The surface covered by this nanobody was a patch of loops and neighbouring strands on an Ig-like domain-containing protein from Percomorphaceae, a group of fishes. It had aromatic rings in the middle, acidic side chains on one flank and arginines on the other. Every outcome here is a prediction, drawn from binder–target structures that were themselves modelled rather than measured.

The target sequence: MDITALCTVLAVLRVLPNRSQFFQYETVSLSCGQQEEWRVKRNTSKNINKECFTSRNGTNESLCFIDDLYPSDSGVYWCESAEGECRDAVTITVTRGSVILESPVLPVMEGDDVTLRCTNRTPSASNLTDFYKDGFLIRSSSTGNMTIHNASQSDEGVYKCNISGVGQSPDSWLIVRGEICPKIYFYNVFCAGLLSNNAKIELNL

The starting nanobody: DVQLQESGGGLVQAGGSLRLSCAASGSISSAQATGWWRQAPGKEREFVARINIRGSIKLADSVKGRFTISIDSAENTLALQMNRLKPEDTAVYYCFADEDEEYWGQGTQVTVSS

Numbering ran sequentially along each chain, not by an antibody scheme. At the outset, all three binder loops reached the target's Y25. CDR1 also met the target's R121, CDR2 faced its acidic E26, D67 and D68, and CDR3 held its R96. We'll compare each variant with the parent, meaning the best design up to that point; mutations were carried forward only when a variant displaced it.

## Variant 1: N52S and R54S

Both mutations were in CDR2. N52 had hydrogen-bonded to the backbone of target Y25, while R54 formed a salt bridge with target E26, close to the like-charged R19.

Computationally, this binder bound unfavorably compared with the parent. No reliable pose emerged. Serine is short and uncharged, so the loop probably lost both reach and electrostatic attraction.

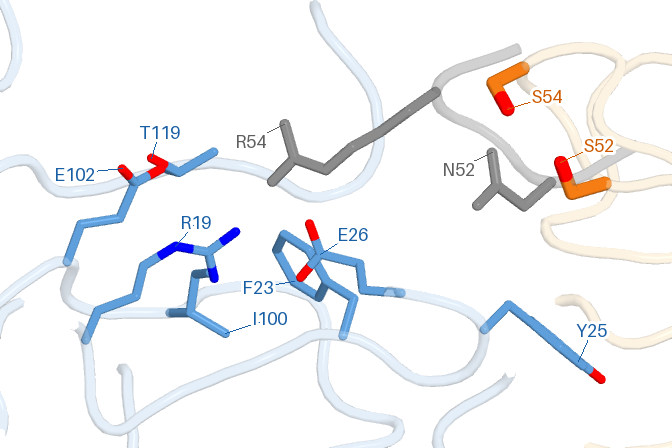
R54S and N52S near target R19, Y25 and E26, with old side chains gray, new ones orange and target residues blue. Only one of the repeated predictions is pictured each time, with dashes for its possible hydrogen bonds; the description keeps to bonds found in a majority of the models.

## Variant 2: Q32E and E102K

In CDR1, Q32 had rested against target Y25 and R121. The binder's E102, in CDR3, only grazed Y25.

The variant's predicted affinity decreased, and its placement was uncertain. Despite the target arginines nearby, a charge at position 32 may have been costly to bury against an aromatic ring.

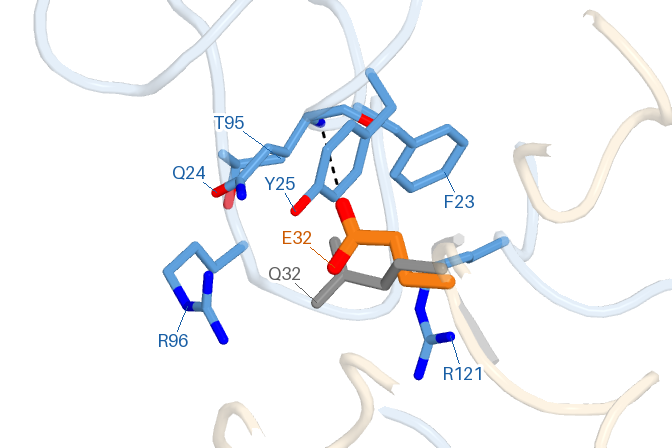
Q32E among target F23, Y25, R96 and R121.

## Variant 3: Q32L and S56R

Here the same Q32, lying against target Y25 and R121, became leucine. S56 in CDR2 had no lasting contact.

With these mutations, the modelled complex was far tighter, and this became the parent. L32 nestled among target F23, Y25, R96 and R121, where rings and arginine stems could plausibly shelter a nonpolar side chain. R56 hydrogen-bonded to target T27 and formed a salt bridge with D67. The binder's S30 also gained a backbone hydrogen bond to R121 and contact with T122, and its R50 settled against Y25. Either mutation, or both, could have driven the gain.

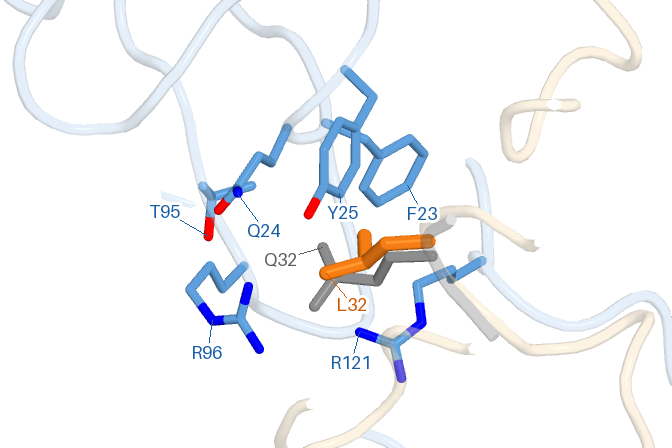
Q32L with target F23, Y25, R96 and R121.

## Variant 4: A33R and D98N

A33 in CDR1 had sat against target Y25. D98 in CDR3 touched and hydrogen-bonded to that tyrosine, and made a salt bridge with target R96.

In the calculation, this binder bound much less favorably than the parent, with no dependable pose. Asparagine kept the shape of aspartate but not its charge, while arginine may have crowded the tyrosine.

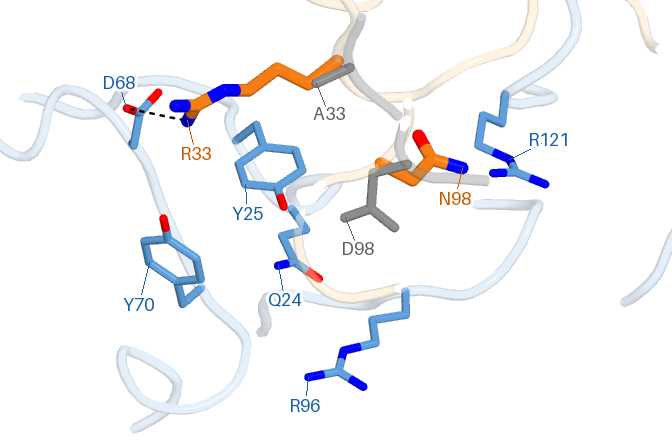
D98N and A33R around target Y25 and R96.

## Variant 5: S27Y and E101K

S27 in CDR1 had made no consistent contact, and E101 in CDR3 only brushed target R96.

Predicted affinity increased, and both mutations were carried forward. Y27 lay against target P123, as aromatic rings often do with proline, and the binder's E99 gained a backbone hydrogen bond to target R121. K101 remained marginal, so the contacts offered a clearer explanation for the tyrosine without isolating it.

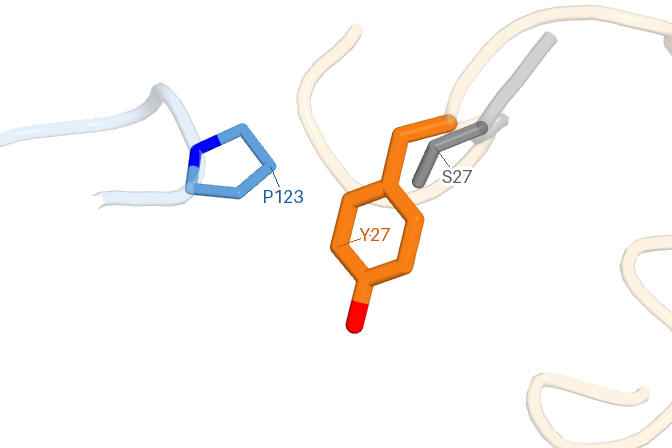
S27Y beside target P123.

## Variant 6: S30R and D98Y

S30 had used its backbone to hydrogen-bond to target R121. D98 engaged target Y25 and R96.

The predicted complex was far weaker, and its geometry was unresolved. The likely problems were a positive charge added near R121 and a bulky, neutral ring replacing the partner of R96.

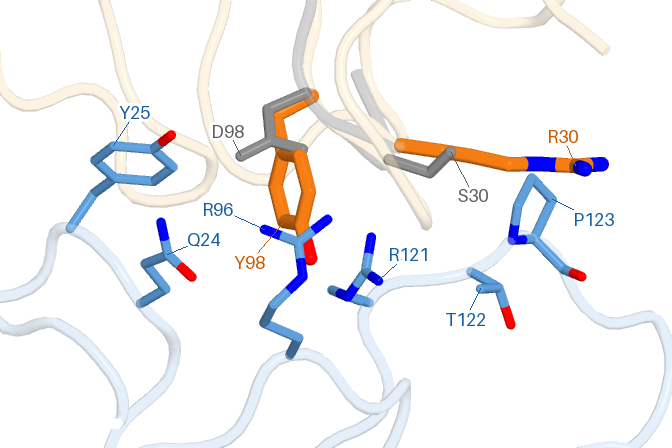
D98Y and S30R laid onto the parent's pose, near target Y25, R96 and R121.

## Variant 7: A31F and E99N

A31 in CDR1 had only skimmed target R121, while E99 in CDR3 hydrogen-bonded to it through the backbone.

Computationally, this binder compared favorably with the parent and replaced it. N99 hydrogen-bonded to R121, and F31 still made only glancing contact. The neutral amide may have fitted better, but the contacts did not really explain the gain.

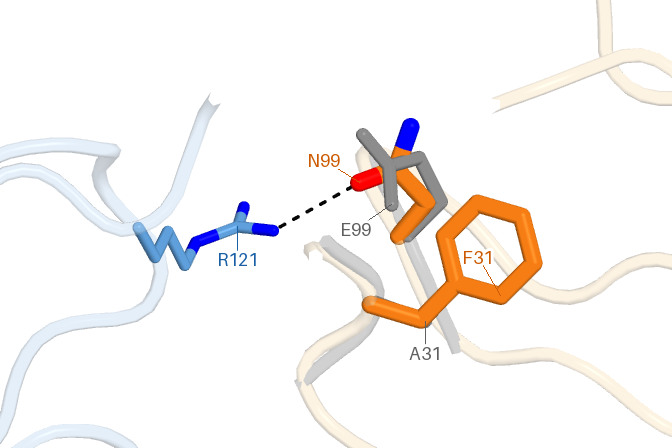
E99N and A31F beside target R121.

## Variant 8: R50K and R54E

In CDR2, R50 had leaned on target Y25 and paired with D68. R54 by now bridged target E26 and E102.

Computed affinity fell sharply. K50 kept the D68 salt bridge and hydrogen-bonded to target Y70, but left Y25. E54 put a negative charge beside E26, probably turning attraction into repulsion. CDR1 also lost its contact with target P123 and F23 and its backbone bond to R121.

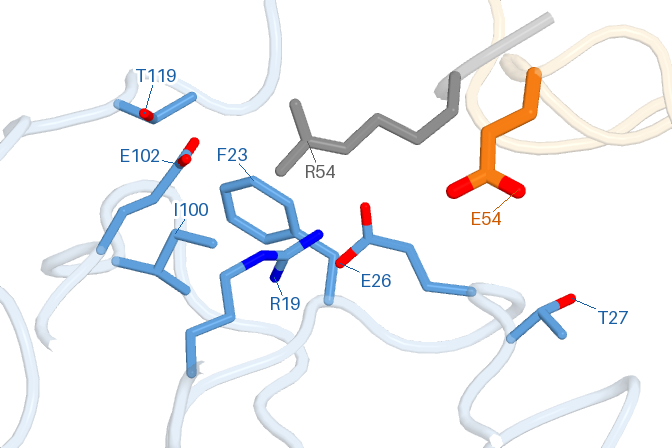
R54E near target R19, E26 and E102.

## Variant 9: Y27M and D98M

Y27 had covered target P123, and D98 had made its polar links to target Y25 and R96.

With methionine at both sites, the modelled complex was much weaker and could not be positioned reliably. Methionine offered neither a flat ring nor a carboxylate, and either absence could have mattered.

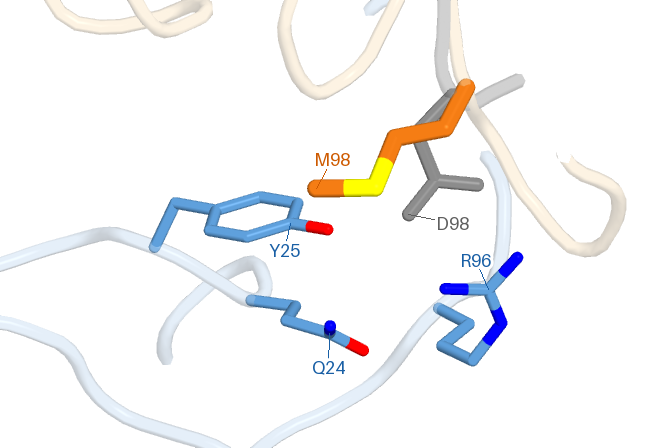
D98M laid onto the parent's pose, by target Y25 and R96.

## Variant 10: R54K and D100G

R54 had paired with target E26 and E102. In CDR3, the backbone of D100 hydrogen-bonded to target R96.

This binder was predicted to bind far less favorably than the parent. K54 retained E26 but not E102, and G100 kept the backbone bond. The binder's K58 gained close contact with target D68, but CDR1 again slipped at P123, F23 and R121. Arginine's broad tip may have been needed to span the glutamates, or glycine may have loosened CDR3.

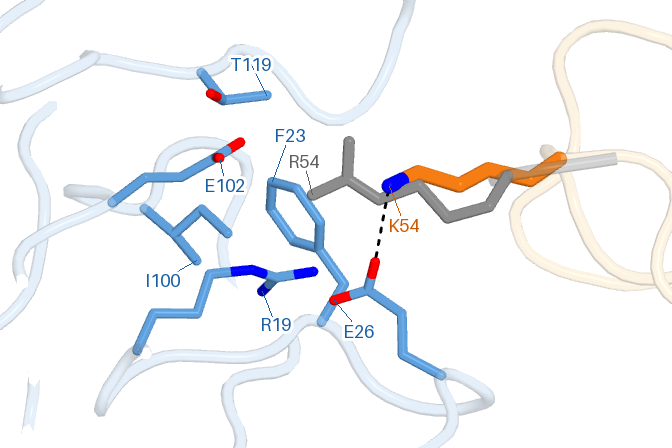
R54K near target R19, E26 and E102.

## Variant 11: L32F and D98Y

L32 had filled the space among target F23, Y25, R96 and R121, with D98 also engaging Y25 and R96.

Predicted affinity dropped steeply, and no convincing pose was found. The added rings may have overcrowded the centre. However, D98Y had already appeared in a poorly performing variant, so we learned little about phenylalanine itself.

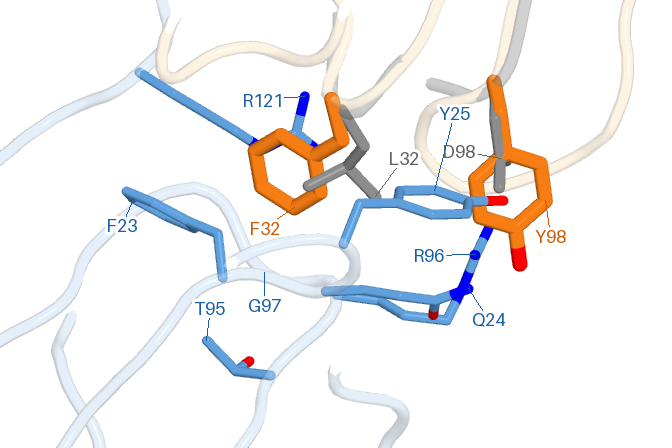
L32F and D98Y laid onto the parent's pose, among target F23, Y25, R96 and R121.

## Variant 12: Y27S and L32E

Both mutations were in CDR1, where Y27 had met target P123 and L32 sat in the hollow by target F23 and Y25.

The computed complex was far weaker, with no settled arrangement. As in variant 2, glutamate probably suited the hollow poorly, and this time the ring at position 27 was gone too.

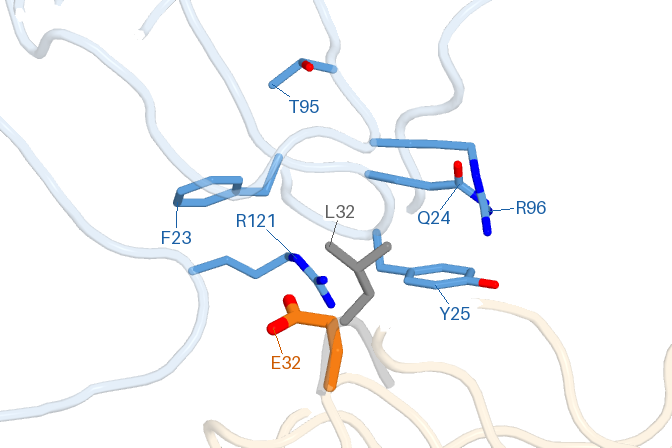
L32E among target F23, Y25, R96 and R121.

## Variant 13: L32I and K101E

L32 had contacted target F23, Y25, R96 and R121, whereas K101 lay at the fringe of R96.

Computationally, this binder bound much less favorably than the parent. I32 retained only Y25 and R121, and E101 stayed peripheral. The binder's R54 gained a hydrogen bond to the backbone of target N120, but its Y27 left P123, and its S30 and N52 lost their hydrogen bonds. Isoleucine branches closer to the backbone, which may have kept it from filling the hollow.

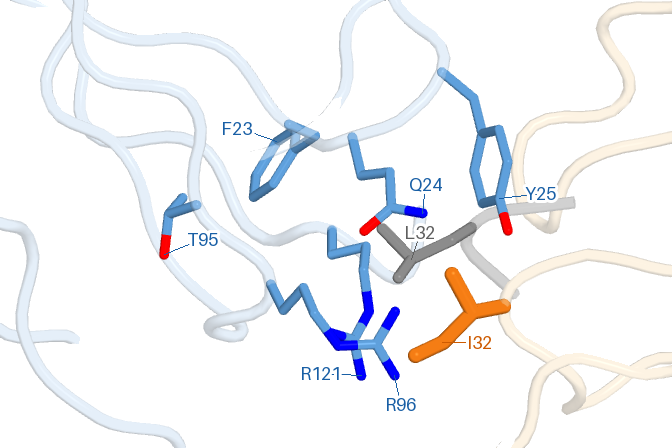
L32I with target F23, Y25, R96 and R121.

## Variant 14: Y27W and N99E

Y27 had rested on target P123, and N99 hydrogen-bonded to target R121.

The variant's predicted affinity decreased. W27 found no stable contact, while E99 made both a backbone hydrogen bond and a salt bridge with R121. Tryptophan may have fitted the proline poorly; in any case, the added salt bridge did not bring a net gain.

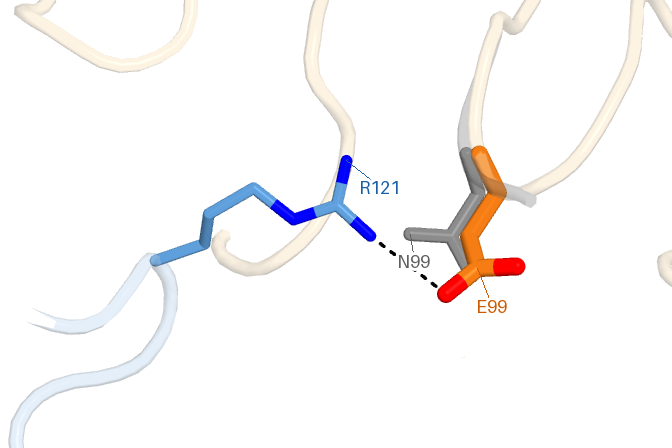
N99E beside target R121.

## Variant 15: N52D and D98H

N52 had touched target Y25 and hydrogen-bonded to its backbone. D98 linked Y25 and target R96.

With this pair, the modelled complex was much weaker and its pose uncertain. Aspartate lacked asparagine's hydrogen-bond donor and brought negative charge toward the acidic flank, while histidine presumably could not replace the charge facing R96.

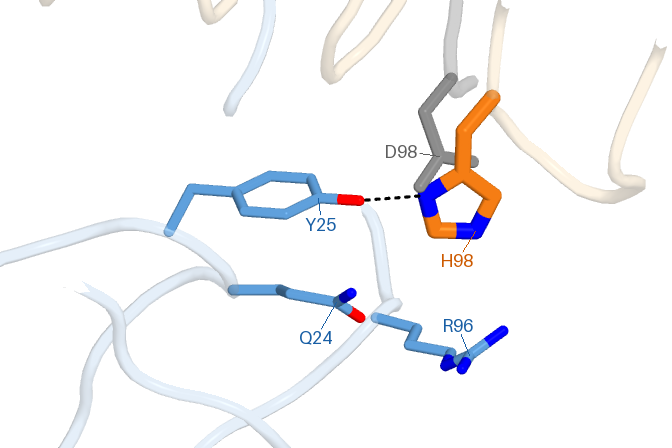
D98H near target Y25 and R96.

## Variant 16: Y27S and K101G

Y27 had lain against target P123, and K101 made only slight contact with target R96.

In the prediction, this binder fared far worse than the parent. S27 lost the proline, G101 stayed marginal, and the binder's D100 lost its backbone bond to R96. Glycine's flexibility may have unsettled CDR3, compounding the missing ring.

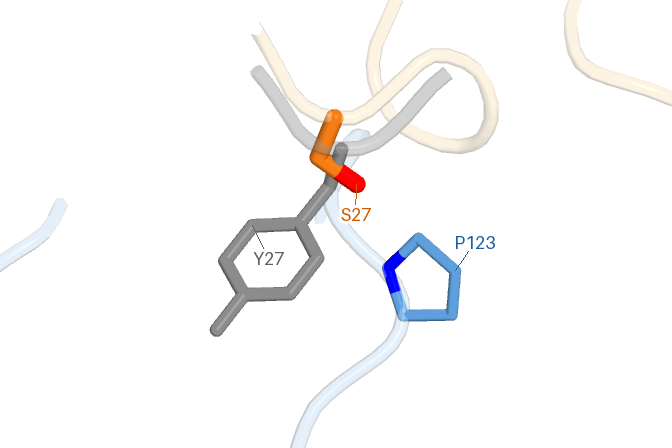
Y27S beside target P123.

## Variant 17: S30D and A33I

S30 had contacted target T122 and bonded through its backbone to R121. A33 abutted target Y25.

Computed affinity decreased greatly. Both new residues kept those contacts, but the binder's Y27 left P123 and its R50 left Y25. Larger side chains may have pushed their neighbours out of place.

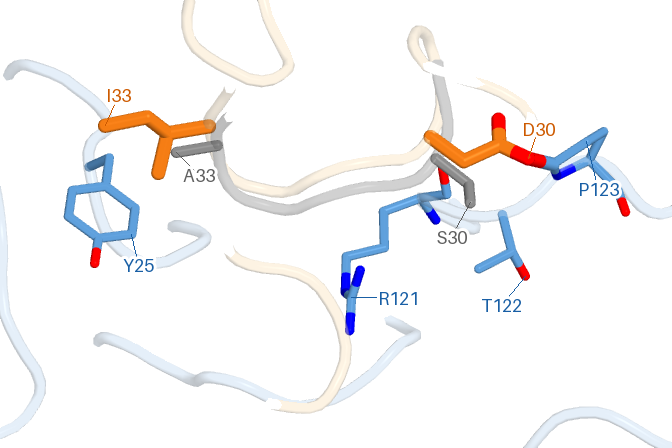
S30D and A33I near target Y25, R121, T122 and P123.

## Variant 18: L32I and N52T

L32 had occupied the hollow at target F23, Y25, R96 and R121, while N52 touched Y25 and bonded to its backbone.

The predicted complex was weaker. I32 again missed F23 and R96, and T52 touched Y25 without the hydrogen bond. CDR2 seemed to shift: I53 traded target F23 for T122, and R54 reached F23 and the N120 backbone. CDR1 lost P123 and its backbone bond to R121. Both substitutes branch near the backbone and probably fitted less well.

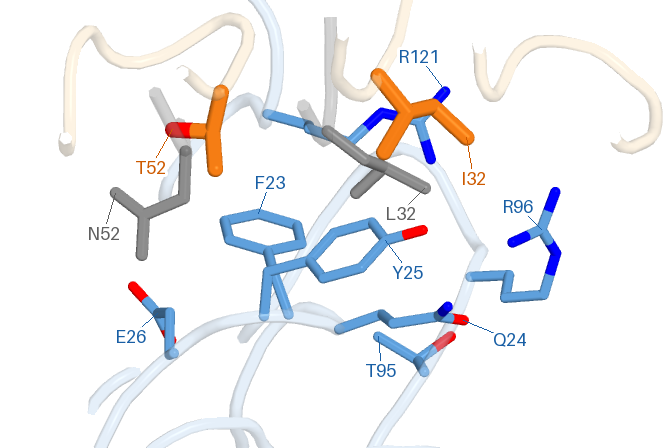
L32I and N52T around target F23, Y25, R96 and R121.

## Taking stock

The overall best was variant 7, carrying S27Y, A31F, Q32L, S56R, E99N and E101K. It was predicted to bind far better than the starting nanobody, with a confidently modelled interface.

Its sequence: DVQLQESGGGLVQAGGSLRLSCAASGYISSFLATGWWRQAPGKEREFVARINIRGRIKLADSVKGRFTISIDSAENTLALQMNRLKPEDTAVYYCFADNDKEYWGQGTQVTVSS

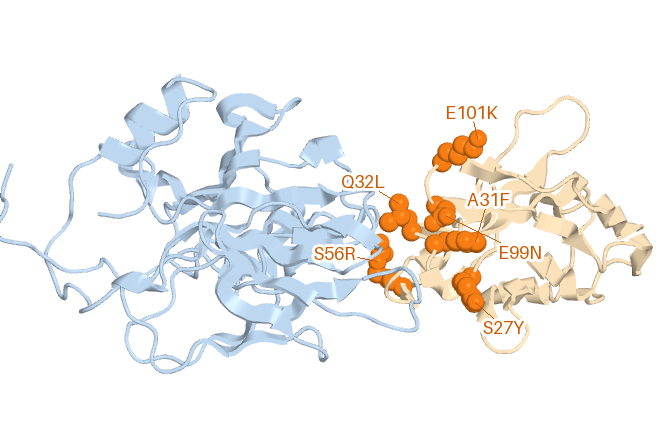
The whole final complex, with the target pale blue, the binder pale orange and side chains that differ from the start shown as orange spheres.

So what did this target want? Mutations always came in pairs, so each preference is an inference. At the centre, around target Y25, the predictions favored leucine at binder position 32, a small alanine at 33, a hydrogen-bonding asparagine at 52, and aspartate at 98 to pair with target R96. Every variant that replaced D98 lost a reliable pose.

Against the target's acidic flank, they favored a positive CDR2: arginine at 54 for E26 and E102, arginines at 50 and 56 for D68 and D67, and the untested lysine at 58. Along target R121 to P123, they favored tyrosine at 27, serine at 30 and asparagine at 99. The binder's F31 and K101 were retained without a clear role in the contacts.

The predictions argued against charge or early branching at 32, extra bulk at 30 and 33, acids at 52 and 54, glycine at 100 or 101, and loss of the carboxylate at 98. Even swapping arginine for lysine, or leucine for isoleucine, went with weaker modelled binding, suggesting that this surface selected for shape as well as chemistry.